# Editing an antibody Fv against a plasmid stabilization system protein

The target was a plasmid stabilization system protein from Alphaproteobacteria: MIGRVRFTSQAEADLLDIWLHLAVHAGMDAADRLSRRIETACRRLGTWPELGPARREIAEDARGLVIERWIAFYRIDGADVQIVRVLDGSRDLTMLDWPAVTPPPVRR

The starting Fv had these heavy (HC) and light (LC) chains, each numbered sequentially: VH: QVQLVQSGAEVKKPGASVKVSCKASGYTFTSYAIHWVRQAPGQGLEWMGYILTSNGFTKYNEKFKGKATMTSDTSASTAYMELSSLRSDDTAVYYCAREEQKGDLILFYWGQGTTVTVSS VL: DIVMTQSPSTLSASVGDRVTITCKASQSVGDEFAWYQQKPGKAPKLLISDATSLQSGVPSRFSGSGSGTEFTLTISSLQPDDFATYFCQQYFTPPMTFGQGTKLEIK

All structures and binding effects described here came from computation rather than measurement.

## 1. LC Glu32→Arg

The model suggested that LC Glu32→Arg left affinity lower than in the starting design, the initial reference. The edit reversed a charge in CDR-L1, but neither design had a reliable pose, so no contact could be blamed.

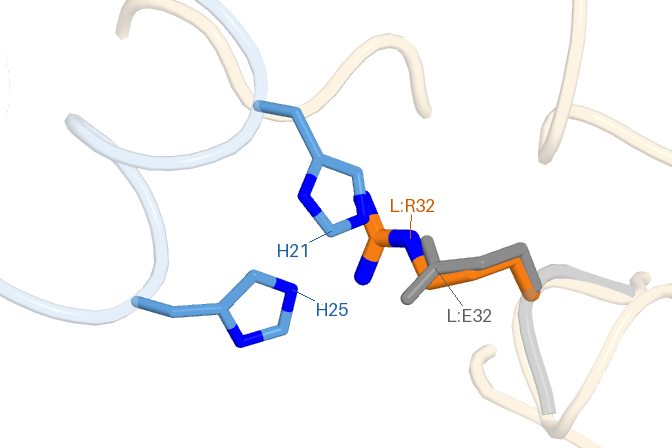
LC Glu32→Arg, with the old side chain overlaid in gray, the new one in orange, and target His21 and His25 in blue. The close-ups each come from a single predicted structure, whose polar contacts are dashed; the discussion ignores those that don't recur across predictions.

## 2. HC Gln101→Phe and Leu105→Pro

By the model's reckoning, the HC Gln101→Phe and Leu105→Pro variant was a weaker binder than the reference. Proline restricts the backbone and may have distorted CDR-H3, though its effect was inseparable from that of the new aromatic ring.

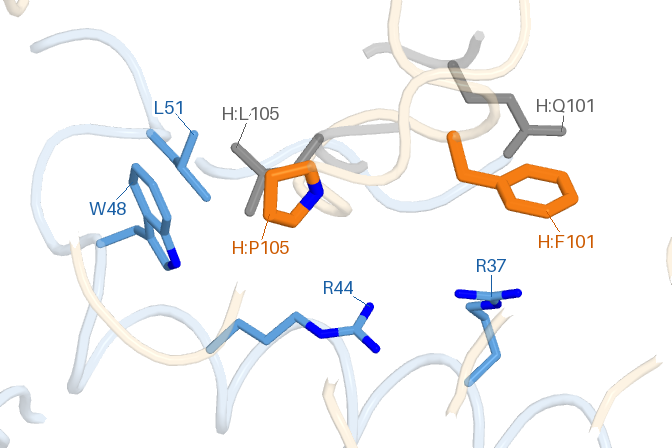
HC Gln101→Phe and Leu105→Pro with target Arg37, Arg44, Trp48 and Leu51.

## 3. LC Phe92→Trp and Pro94→Met

With LC Phe92→Trp and Pro94→Met, the Fv was predicted to bind less tightly. CDR-L3 gained a larger ring and lost a rigid residue, while its placement on the target stayed uncertain.

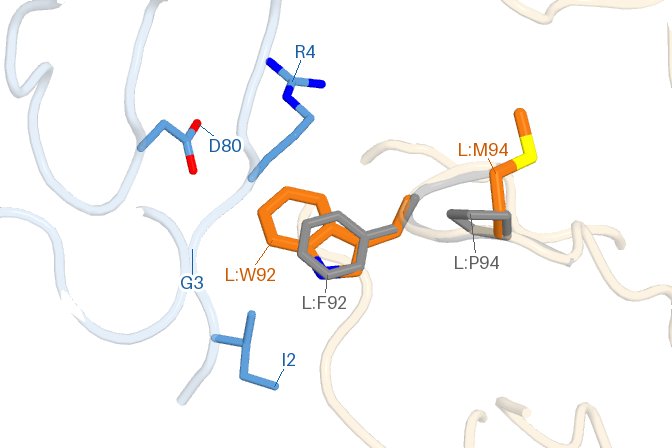
LC Phe92→Trp and Pro94→Met with target Ile2, Gly3, Arg4 and Asp80.

## 4. LC Glu32→Trp and Pro94→Tyr

LC Glu32→Trp with Pro94→Tyr lowered the modelled affinity. Aromatic side chains can bury much surface, but adding them to CDR-L1 and CDR-L3 yielded no dependable interface.

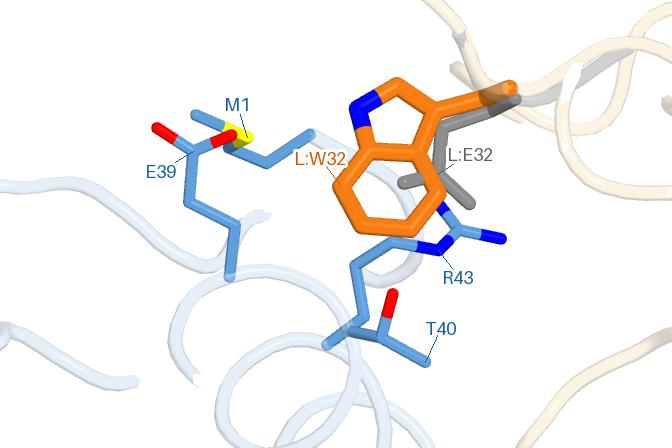
LC Glu32→Trp with target Met1, Glu39, Thr40 and Arg43.

## 5. HC Lys102→Glu and Leu105→Gln

The HC Lys102→Glu and Leu105→Gln variant was computed to be a weaker binder than the reference. It reversed a charge in CDR-H3 and made a hydrophobic position polar; no trustworthy contacts showed which mattered.

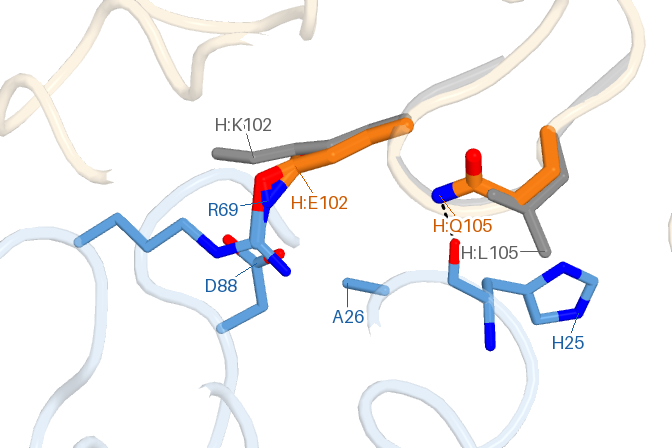
HC Lys102→Glu and Leu105→Gln with target His25, Ala26, Arg69 and Asp88.

## 6. HC Phe57→Arg and Lys102→Val

With HC Phe57→Arg and Lys102→Val, predicted binding loosened. A positive charge entered CDR-H2 as another left CDR-H3, and the binding geometry remained unresolved.

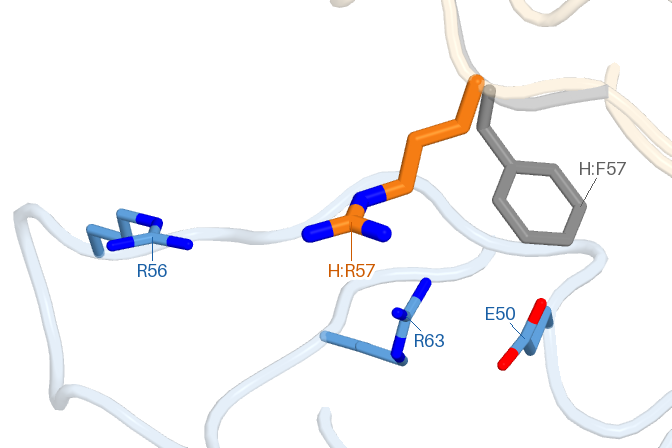
HC Phe57→Arg with target Glu50, Arg56 and Arg63.

## 7. HC Leu105→Ile and LC Tyr91→Arg

The model suggested that HC Leu105→Ile with LC Tyr91→Arg reduced affinity. The first edit moved a side-chain branch in CDR-H3, and the second traded a CDR-L3 ring for a charge. Either could have been responsible.

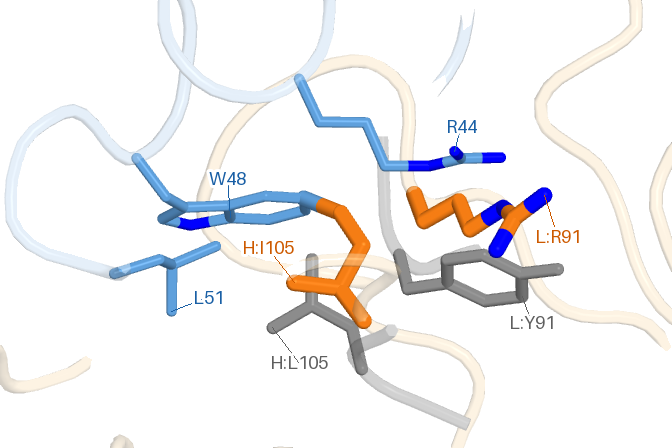
HC Leu105→Ile and LC Tyr91→Arg with target Arg44, Trp48 and Leu51.

## 8. HC Phe57→Leu and Gly103→Met

By the model's reckoning, the HC Phe57→Leu and Gly103→Met variant bound about as well as the reference. A smaller hydrophobic residue in CDR-H2 and added bulk in CDR-H3 were either tolerated or offset each other. The pose stayed uncertain, and neither edit was kept.

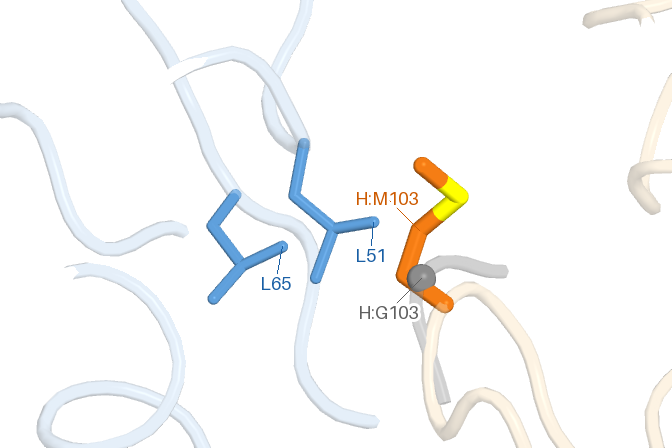
HC Gly103→Met with target Leu51 and Leu65.

## 9. HC Gln101→Asn and LC Pro94→Val

With HC Gln101→Asn and LC Pro94→Val, the Fv was expected to bind less tightly. Shortening a CDR-H3 amide or freeing the CDR-L3 backbone might have altered loop shape, but no credible pose supported an explanation.

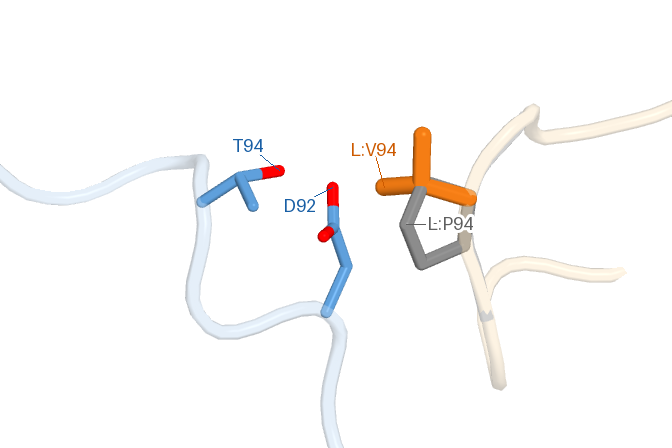
LC Pro94→Val with target Asp92 and Thr94.

## 10. HC Leu52→Val and LC Glu32→Tyr

HC Leu52→Val with LC Glu32→Tyr left computed affinity lower than before. Every replacement of LC Glu32 had now accompanied a decline, hinting that its acid was useful, although the shorter CDR-H2 side chain could also have contributed.

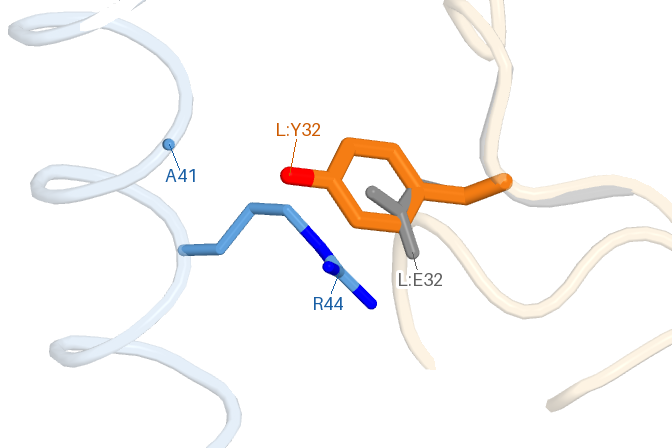
LC Glu32→Tyr with target Ala41 and Arg44.

## 11. HC Leu105→Ile and LC Tyr91→Trp

The HC Leu105→Ile and LC Tyr91→Trp variant was modelled as a weaker binder than the reference, still the starting design. Keeping LC position 91 aromatic did not rescue the pairing with isoleucine, and the contacts again remained undefined.

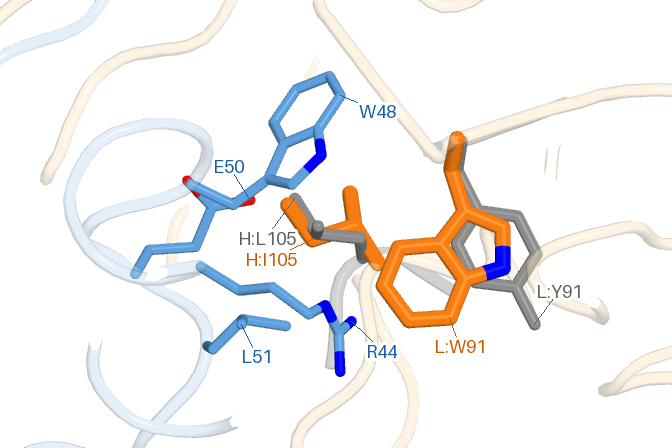
HC Leu105→Ile and LC Tyr91→Trp with target Arg44, Trp48, Glu50 and Leu51.

## 12. HC Asp104→Asn

With HC Asp104→Asn, the Fv was predicted to bind more tightly, and this variant became the reference. Neutralizing this CDR-H3 acid brought a well-defined pose where there had been none. Yet the asparagine only grazed target Arg44, so its contacts did not explain the gain.

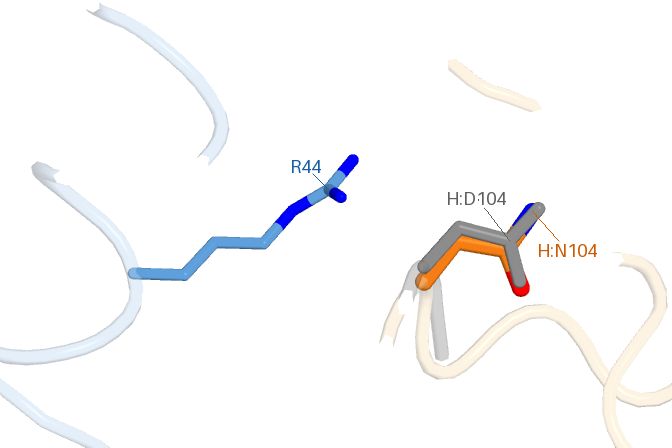
HC Asp104→Asn with target Arg44.

## 13. HC Tyr50→Trp and LC Phe92→His

The model suggested that HC Tyr50→Trp with LC Phe92→His left affinity far lower. In the reference, HC Tyr50 in CDR-H2 rested against target Trp48. LC Phe92 lay against target Ile2 and Thr47, its backbone hydrogen-bonding to target Thr47 and Trp48.

After the edits, the Fv could no longer be placed reliably. The bulkier tryptophan may have crowded the site, or the smaller, more polar histidine may have packed poorly. Both were discarded.

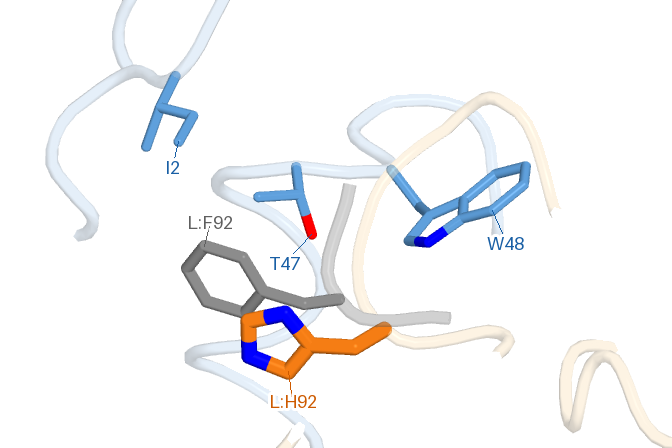
LC Phe92→His with target Ile2, Thr47 and Trp48.

## 14. HC Ala33→Ile and Lys102→Pro

By the model's reckoning, the HC Ala33→Ile and Lys102→Pro variant was a stronger binder, and it became the reference. In CDR-H1, alanine had made no lasting contact, whereas isoleucine reached target Leu51. In CDR-H3, lysine had leaned on target Val66, which proline only brushed.

Elsewhere, HC Tyr50 gained contact with target Leu51 and HC Lys59 with target Trp48, while LC Asp50 lost its salt bridge to target Arg44. Better hydrophobic packing plausibly outweighed that loss, though neither edit was tested alone.

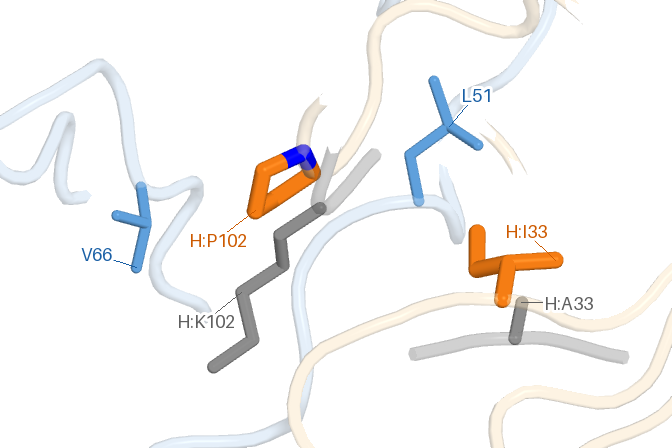
HC Ala33→Ile and Lys102→Pro with target Leu51 and Val66.

## 15. HC Asn55→Asp and Asn104→Asp

With HC Asn55→Asp and Asn104→Asp, the Fv was predicted to bind far more tightly, and both edits were carried forward. In CDR-H2, HC Asn55 had only skimmed target Pro53 and Ala54, whereas aspartate hydrogen-bonded to the backbone of target Ala54. Carboxylates are good acceptors for backbone NH groups.

HC position 104 regained its original residue and still made only glancing contact with target Arg44. The new hydrogen bond was therefore a plausible cause, though not an isolated one. Asparagine at 104 was evidently dispensable in this setting.

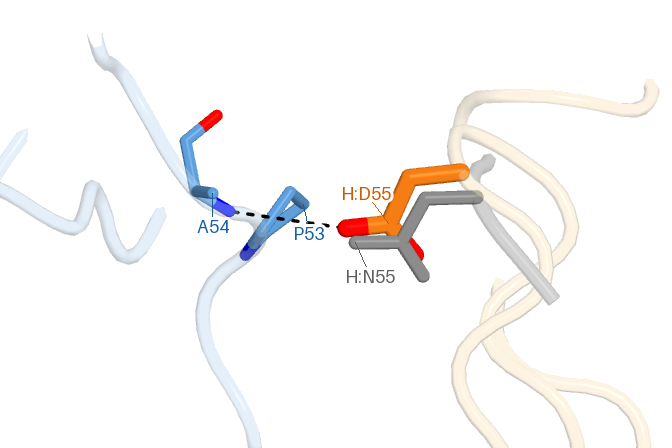
HC Asn55→Asp with target Pro53 and Ala54.

## 16. HC Gly103→Asp and LC Thr93→Ser

HC Gly103→Asp with LC Thr93→Ser lowered the modelled affinity, and the reference stood. Glycine had lightly touched target Arg44, Leu51 and Leu65; aspartate pressed against both leucines and hydrogen-bonded to the backbone of target Val66. LC Ser93 met target Thr47 as threonine had, but HC Leu52 lost its contact with target Pro53.

That loss, or the cost of placing a charge against leucines, may have outweighed the new bond. The serine could not be ruled out either.

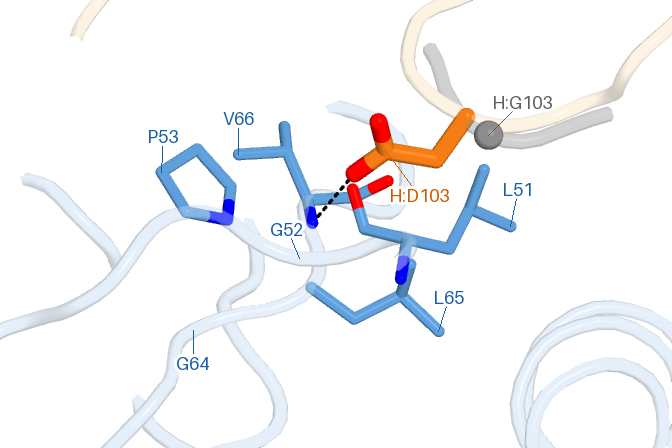
HC Gly103→Asp with target Leu51, Pro53, Leu65 and Val66.

## What the predictions favored

Variant 15 was the best overall, with a confidently modelled interface and far better predicted binding than the start. Its net edits were HC Ala33→Ile, Asn55→Asp and Lys102→Pro.

Its sequence was: VH: QVQLVQSGAEVKKPGASVKVSCKASGYTFTSYIIHWVRQAPGQGLEWMGYILTSDGFTKYNEKFKGKATMTSDTSASTAYMELSSLRSDDTAVYYCAREEQPGDLILFYWGQGTTVTVSS VL: DIVMTQSPSTLSASVGDRVTITCKASQSVGDEFAWYQQKPGKAPKLLISDATSLQSGVPSRFSGSGSGTEFTLTISSLQPDDFATYFCQQYFTPPMTFGQGTKLEIK

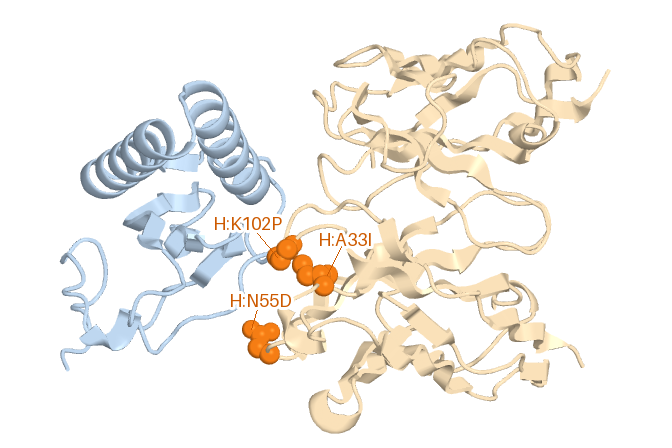
The final complex, with the target pale blue, the binder pale orange and the side chains that differ from the start as orange spheres.

The predictions favored aromatic and aliphatic side chains around target Trp48 and Leu51. HC Tyr50 and Leu105 met both, while HC Trp47, HC Lys59, LC Pro94 and LC Met96 also surrounded the tryptophan. LC Phe92 covered target Ile2 and, with LC Thr93, target Thr47; the backbones of LC Tyr91 and Phe92 added hydrogen bonds. HC Leu52 and Ser54 lay against target Pro53, and HC Pro102 against target Val66. HC Ile33 arrived in a favorable pair, but was not among the final contacts.

Charges were favored where they had partners: LC Glu32 with target Arg44, HC Lys59 with target Glu50, and HC Asp55 with the backbone of target Ala54.

The predictions argued against reversing the charge of LC Glu32. Less certainly, because those edits came in pairs, they disfavored enlarging HC Tyr50, putting an acid at HC position 103, and replacing HC Leu105 or LC Tyr91, Phe92 or Pro94.